The target is spore coat protein.

Target sequence: MRRKQFPDRTDWLSFFETWPDEGFERDMPIEYQDLTFRFENEEERFVVTMSLGVQEFSLKAIRKKDASVLGVYAFKTVRHVEIKKDRQHQKELLILLDGVERFVITIEITFLPSFCIMVKEHFSGE

Starting minibinder sequence: MKIELKDGDFTAEFSKKGSILISSPNPSSLSNEEEIEKKLELLKKKFGDSIKIIENPKKKEYLIKIFDDNIRIILNEIAKILDIEIKE

Predicted complex (target, then binder):
């Protein structure tokens, strides 16, 4: 059985609990679509943009209280995306990036209960 | 996994994670729009906080998300109310 490289549209709809700005194109594979999801938790607002067929994923995180930008994260070498947790109070993504030479980069993003992003480099050792 | 509704106006797509995506293969000729909305309201009344129904603001498409640990049991009950067959 093939392991999916990227979540499909029902996975993303379930995870973000909202439709992307322009919806989905029915006749196009999801990875070739430009998708923007706008969603929030209690304290932060998020804009996630992805074009995974060309390995692009970006996130903008905004503090709701004062509208300050907490971070803008844009990745252009996305190899794999996995929804680690999609529970009522727990939402976590894992993004795997190609690193330089024999390094692999993992990005772990938590959206619930509160925003957290962890970036780690790993030596593949191969 | 994919599931088809018997009446032909809507199709359903099931995720192993407990999501059901309902969409119309022919949105310009919907004849059962009022009926699906009644069924969705029945689901919301029966399952309360154990499900969430997310409607596409631009099309007649709906995502039903199941939060209960008994996903298979709730899915079977939803399939009965929506009059769909679950293929495993």
């Amino acid at each position: 059985m093939r392991r999916k490289q990227f979540p499909d549209r029902t996975d993303w709809l379930s995870f973000f609990e909202t439709w992307p700005d322009e919806g989905f194109e029915r006749d196009m594979p999801i990875e070739y679509q430009d998708l923007t999801f706008r969603f929030e938790n209690e304290e932060e607002r998020f804009v996630v943009t992805m074009s995974l067929g060309v390995q692009e994923f970006s996130l903008k995180a905004i503090r709701k209280k004062d509208a300050s930008v907490l971070g803008v994260y844009a990745f252009k070498t996305v190899r794999h995306v996995e929804i680690k947790k999609d529970r009522q109070h727990q939402k976590e993504l894992l993004i795997l990036l190609d690193g330089v030479e024999r390094f692999v980069i993992t990005i772990e993003i938590t959206f619930l209960p509160s925003f957290c992003i962890m970036v780690k480099e790993h030596f593949s050792g191969e | 996994m994919k599931i088809e509704l018997k009446d032909g106006d809507f199709t359903a797509e099931f995720s192993k994670k407990g999501s059901i995506l309902i969409s119309s293969p022919n949105p310009s000729s919907l004849s059962n729009e009022e009926e699906i909305e009644k069924k969705l309201e029945l689901l919301k009344k029966k399952f309360g906080d154990s499900i969430k129904i997310i409607e596409n603001p631009k099309k007649k498409e709906y995502l039903i998300k199941i939060f209960d640990d008994n996903i298979r049991i709730i899915l079977n009950e939803i399939a009965k109310i929506l009059d769909i067959e679950i293929k495993e």

All structures and effects on binding described here are computed predictions, not measurements.

The first trial edits the binder's Lys52 to Glu, Glu55 to Arg, Asn56 to His and Glu61 to Met. Together they are predicted to impair binding. His56 still rests against target Trp19, and Met61 now reaches target Phe24 as well as Trp19, but reversing the charge at position 52 removes a salt bridge to target Glu17. That loss may outweigh the added packing. The starting design remains the current lead.

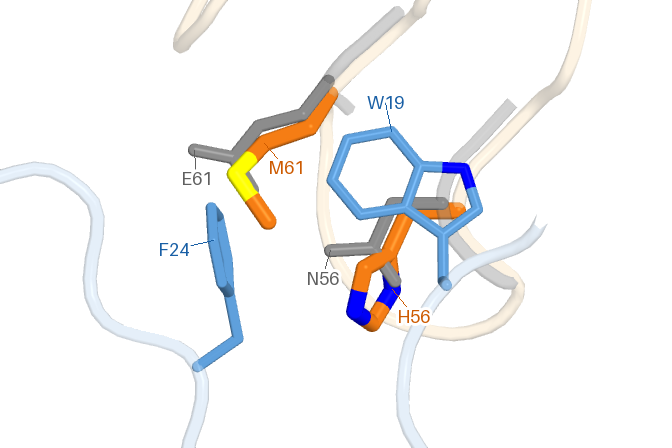
Glu61 to Met and Asn56 to His beside target Trp19 and Phe24, with old side chains gray, new ones orange and target residues blue. These views use one predicted model apiece and draw its polar contacts as dashes; the text counts only contacts that most of the models share.

The second trial changes Ser15 to Lys, Ser24 to Pro, Glu55 to Tyr and Phe67 to Tyr, and is predicted to boost binding greatly. Where Ser15 hardly reached the target, Lys15 lies against target Thr10 and forms salt bridges with target Asp8 and Asp11, despite the nearby positive charge of target Lys4. Tyr67 keeps the ring contact with target Gln88, and its hydroxyl allows a hydrogen bond to target Glu17. Pro24 gains a backbone hydrogen bond to target Arg26, while Tyr55 only grazes target Trp19. The new polar contacts plausibly explain the gain, though no edit is tested alone. All four are carried into the current lead.

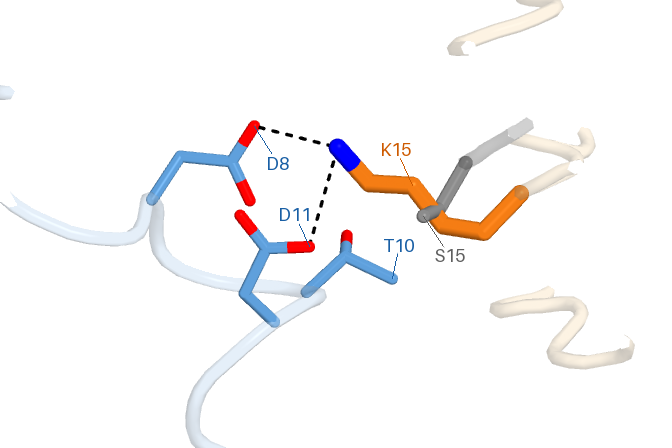
Ser15 to Lys beside target Asp8, Thr10 and Asp11.

Next come Glu13 to Gln, Ser19 to Leu, Ser23 to Gln and Lys65 to Tyr, which are predicted to destabilize the complex severely. Lys65 hydrogen-bonds to target Ser14 and pairs with target Glu17 and Asp86. Neutral tyrosine touches target Leu13 and Glu17 but cannot replace those salt bridges. Binder positions 13, 19 and 23 also lose hydrogen bonds to target Thr10, Ser14 and Arg26, respectively, and the binder shifts on the surface.

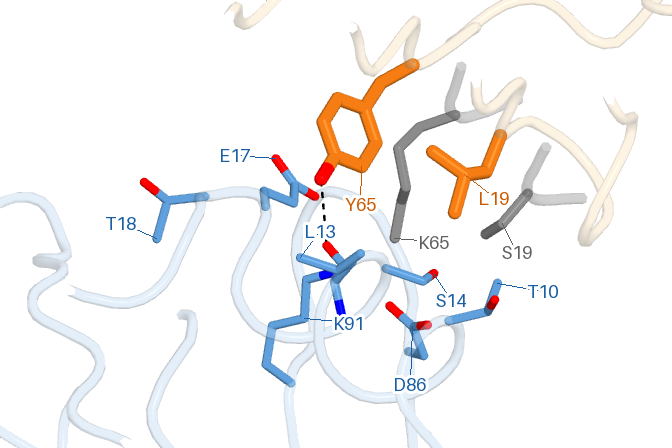
Lys65 to Tyr and Ser19 to Leu near target Leu13, Ser14, Glu17 and Asp86.

The fourth trial combines Lys15 to Ala, Lys17 to Thr, Lys52 to Met and Lys65 to Glu. The set is predicted to diminish binding sharply. No reliable bound arrangement emerges, so only the old contacts offer clues. Three of these lysines paired with target carboxylates, and Glu65 would probably be repelled by target Glu17 and Asp86.

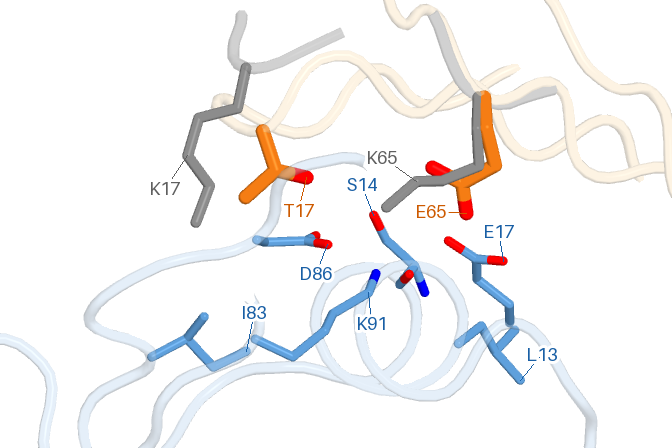
Lys65 to Glu and Lys17 to Thr, overlaid on the current lead's pose, near target Glu17, Ile83 and Asp86.

Changing Lys15 to Ser, Pro24 to Thr, Lys59 to Glu and Lys87 to Ser in the binder is predicted to impair binding. Thr24 preserves the backbone bond to target Arg26, and Glu59 trades a hydrogen bond to target Gly23 for bonds to target Phe24 and Arg26. Ser15, however, gives up the salt bridges to target Asp8 and Asp11, a cost the new contacts apparently do not repay.

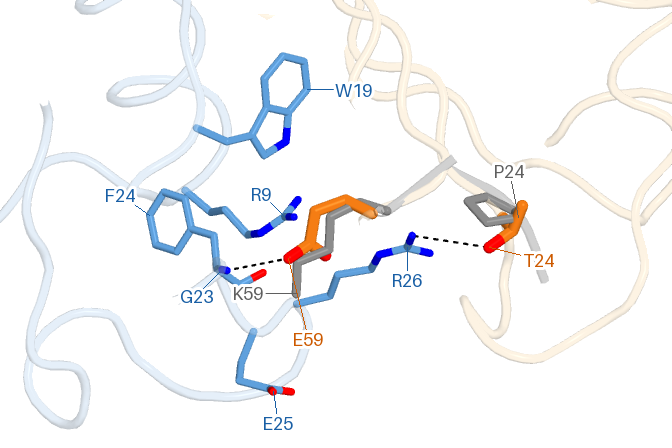
Lys59 to Glu and Pro24 to Thr near target Trp19, Gly23, Phe24 and Arg26.

In the sixth trial, Asn26 to Asp and Leu63 to Arg are predicted to destabilize the complex greatly. The binder can no longer be placed with confidence. Its Asn26 had only a marginal contact, whereas Leu63 sat against target Ser14, where a long, charged arginine may be hard to accommodate.

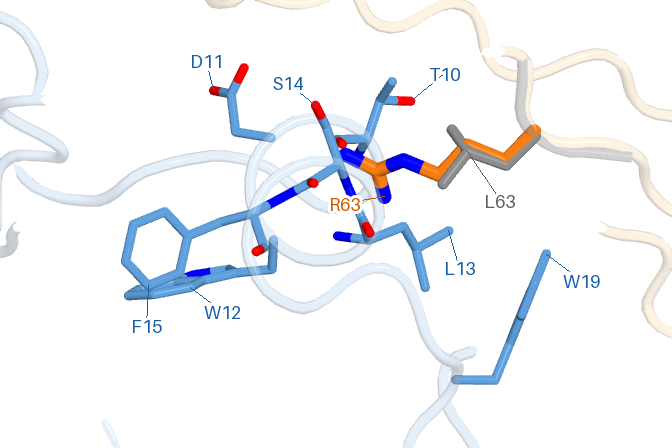
Leu63 to Arg, overlaid on the current lead's pose, near target Leu13, Ser14 and Trp19.

The seventh trial pairs Pro24 to Ser with Leu63 to Phe, and is predicted to impair binding severely. Phe63 touches target Thr10 and Leu13 as well as Ser14, but the binder moves, Ser24 loses the bond to target Arg26, and binder Glu13 loses its bond to target Thr10. The larger ring may gain its contacts by displacing its neighbors.

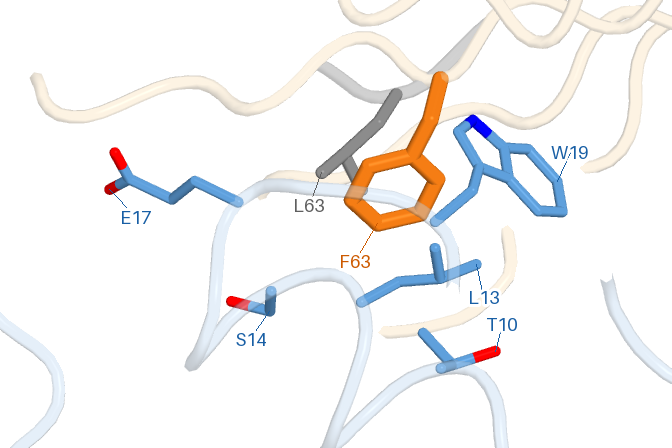
Leu63 to Phe among target Thr10, Leu13 and Ser14.

Leu63 to Ile and Tyr67 to His follow, and are predicted to diminish binding greatly. Ile63 contacts target Leu13 and Trp19 instead of Ser14. The shorter His67 still meets target Gln88 but makes no hydrogen bond to target Glu17. Binder Lys59 and Glu61 also lose hydrogen bonds, suggesting that even modest changes of shape spread across this interface.

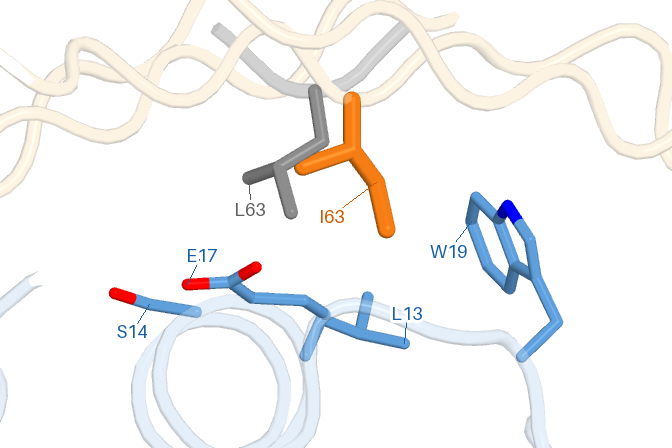
Leu63 to Ile near target Leu13, Ser14 and Trp19.

The ninth trial makes the edits Lys15 to Ser, Pro24 to Ser, Asn26 to Ser and Tyr67 to Lys. These are predicted to destabilize the complex strongly. Ser15 offers a hydrogen bond to target Asp11 in place of salt bridges. Lys67 loses the bond to target Glu17 and scarcely meets target Gln88, so positive charge seems a poor substitute for the tyrosine.

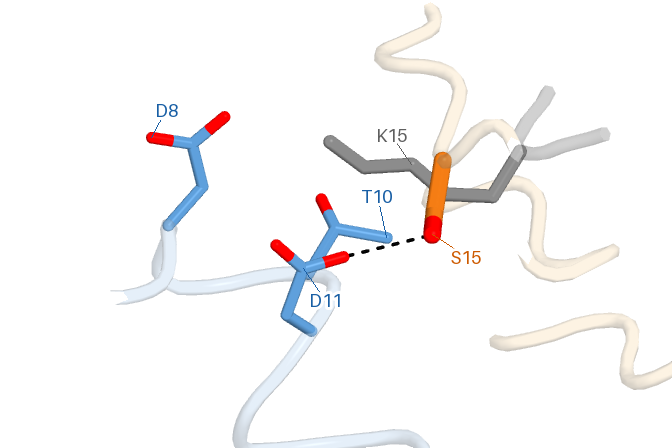
Lys15 to Ser beside target Asp8, Thr10 and Asp11.

Together, Glu13 to Asp and Leu63 to Met are predicted to impair binding greatly. Aspartate keeps the charge but is one carbon shorter, which may be why it loses hold of target Thr10. Met63 touches target Leu13 in addition to Ser14, while binder Glu61 loses its hydrogen bond to target Trp19.

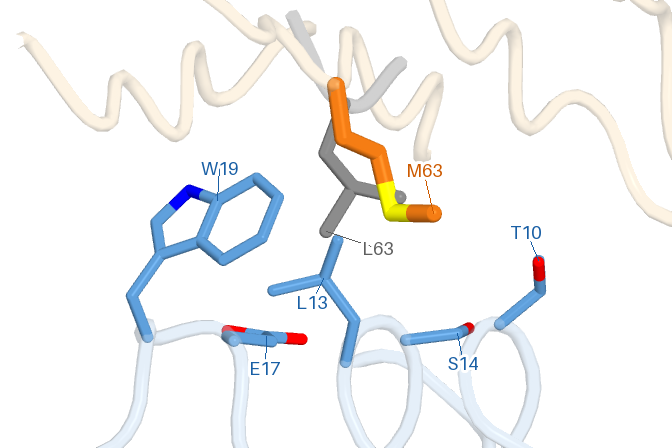
Leu63 to Met near target Leu13, Ser14 and Trp19.

The eleventh trial brings Glu13 to Thr, Lys15 to Val, Tyr55 to Ile and Leu63 to Trp, a combination predicted to diminish binding severely. There is no dependable model of this complex. The shorter side chains at 13 and 15 probably fall short of target Asp8, Thr10 and Asp11, and tryptophan may crowd target Ser14.

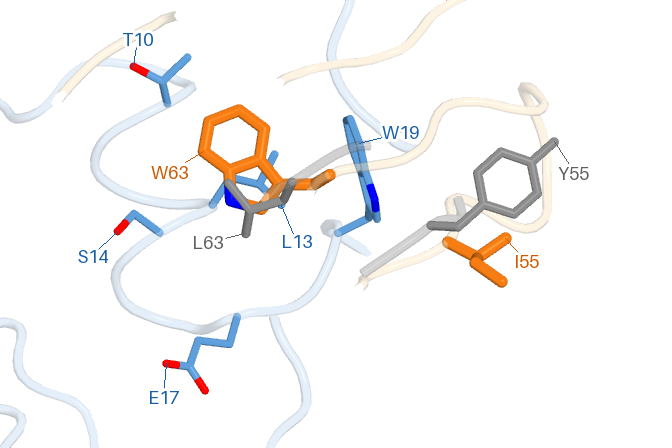
Leu63 to Trp and Tyr55 to Ile, overlaid on the current lead's pose, near target Leu13, Ser14 and Trp19.

With Tyr55 to Lys and Tyr67 to Ser, the twelfth trial is predicted to destabilize the complex. Position 55 only brushes target Trp19 either way. The small Ser67 loses contact with both target Glu17 and Gln88, making it the likelier cause.

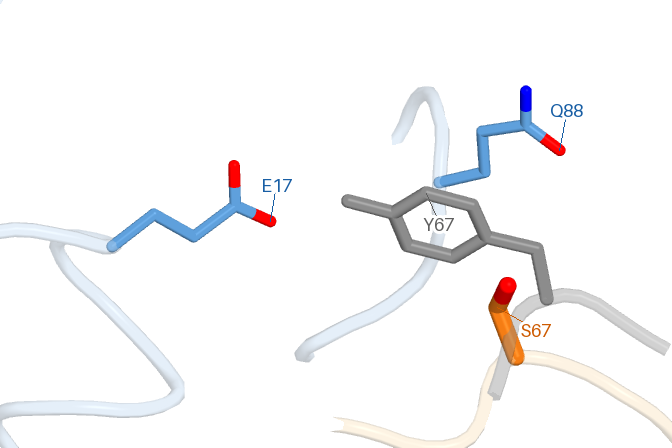
Tyr67 to Ser beside target Glu17 and Gln88.

The thirteenth trial changes Lys15 to Ser, Pro24 to Ser, Asn26 to Ser and Leu42 to Glu. It is predicted to impair binding sharply. Ser15 touches target Thr10 and Asp11 without forming salt bridges, and Ser24 loses the bond to target Arg26. Position 42 lies in a binder helix and has no lasting target contact, so any effect there may act through the fold.

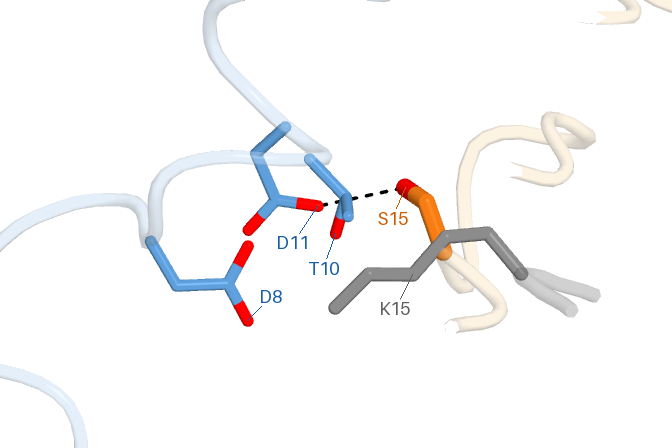
Lys15 to Ser with target Asp8, Thr10 and Asp11.

Editing Thr11 to Phe and Glu61 to Asn is predicted to diminish binding greatly. Phe11 hardly engages the target. Asn61 stays against target Trp19 but lacks glutamate's hydrogen bond to that residue and its salt bridge to target Arg9, suggesting that packing alone is insufficient here. Binder Lys15 also parts from target Asp8 and Thr10.

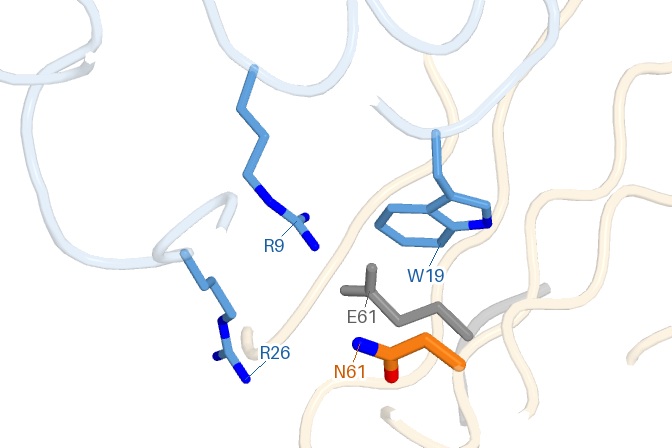
Glu61 to Asn near target Arg9, Trp19 and Arg26.

In the fifteenth trial, Lys2 to Tyr and Lys65 to Ser are predicted to destabilize the complex severely. The binder's placement becomes uncertain. Its Lys2 had no persistent target contact, so the more plausible cause is the loss of Lys65, whose links to target Glu17 and Asp86 call for reach and charge that serine lacks.

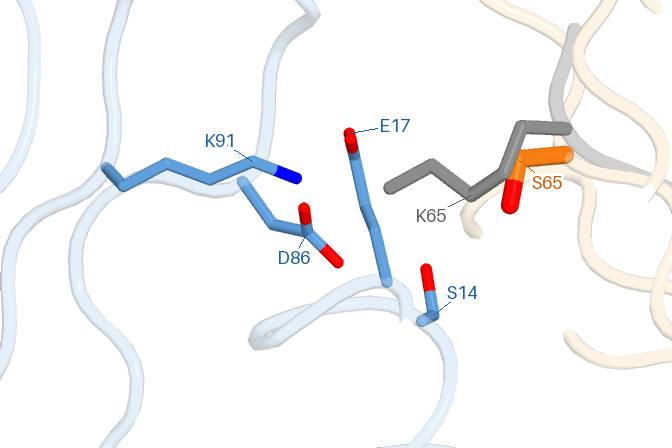
Lys65 to Ser near target Ser14, Glu17, Asp86 and Lys91.

The sixteenth trial, Lys15 to Asn with Ile54 to Lys, is predicted to impair binding greatly. Asn15 hydrogen-bonds to target Asp11 but cannot form salt bridges. Lys54 remains against target Trp19 and exchanges packing on target Glu17 for a bond to its backbone. Both the charge removed at 15 and the charge added at 54 may contribute.

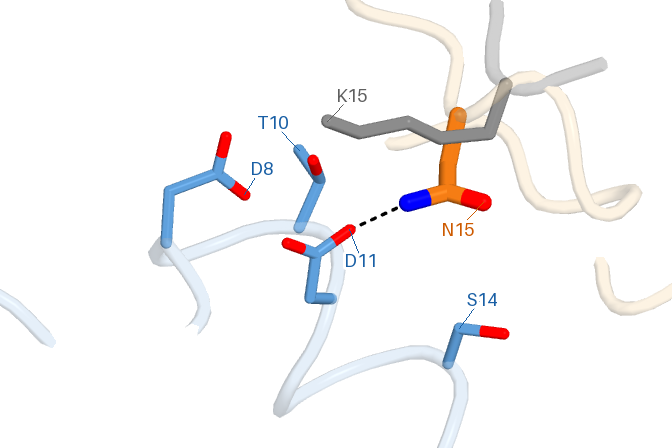
Lys15 to Asn near target Asp8, Thr10 and Asp11.

The seventeenth trial pairs Lys6 to Pro with Asn26 to Asp, and is predicted to improve binding. Neither new residue contacts the target consistently, so direct contacts do not explain the gain. Target Arg26 does acquire a hydrogen bond from binder Thr11 and packing from binder Pro25, while losing packing from binder Ser23 and coming near the like charge of binder Lys2. The edits may therefore act by adjusting loops. Both are kept, and the tolerance of Asp26 here points to Arg63 as the likelier problem in the sixth trial.

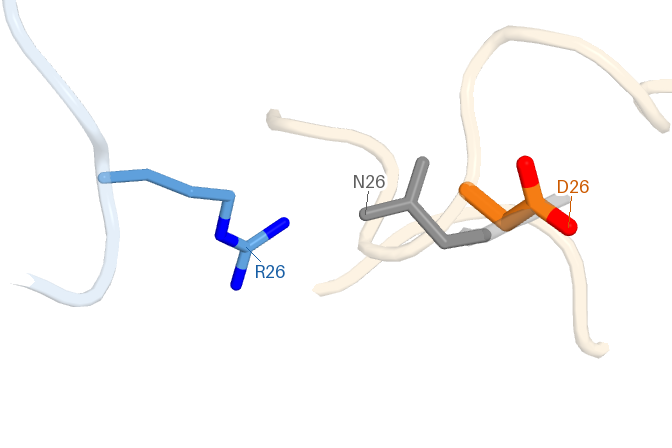
Asn26 to Asp near target Arg26.

This variant is the best design overall. It carries Pro6, Lys15, Pro24, Asp26, Tyr55 and Tyr67, which together are predicted to boost binding greatly over the start.

Final sequence: MKIELPDGDFTAEFKKKGSILISPPDPSSLSNEEEIEKKLELLKKKFGDSIKIIYNPKKKEYLIKIYDDNIRIILNEIAKILDIEIKE

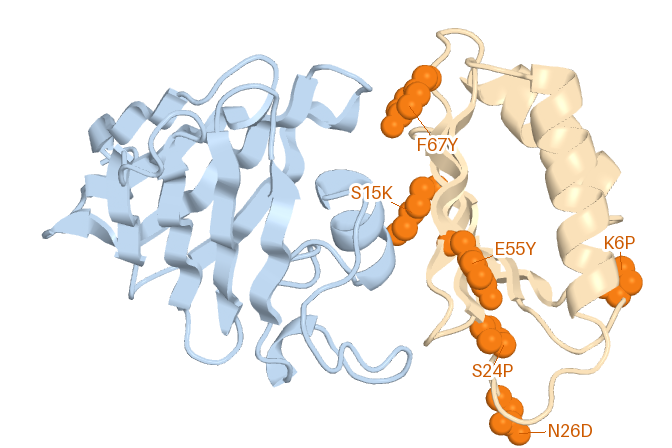
The whole final complex, with the target pale blue, the binder pale orange and side chains that differ from the start as orange spheres.

The predictions favor a binder that meets this target's acidic residues with long, positive side chains: Lys15 for target Asp8 and Asp11, Lys52 for target Glu17, and Lys65 for target Glu17 and Asp86. They also favor polar groups with enough reach, namely Glu13 for target Thr10, Glu61 for target Arg9 and Trp19, and Tyr67 for target Glu17 and Gln88. Binder Leu21, Ile54 and Leu63 supply nonpolar packing along target Thr10, Leu13, Ser14 and Trp19, while the loop bearing Pro24 holds target Arg26.

The changes to avoid are neutralizing or reversing those lysines, shortening the side chains at 13 and 61, and replacing Tyr67 or Leu63. Every variant at position 63, even a similarly sized nonpolar one, is predicted to bind far more weakly. Because all edits come in groups, these preferences are inferences, firmest where several trials agree.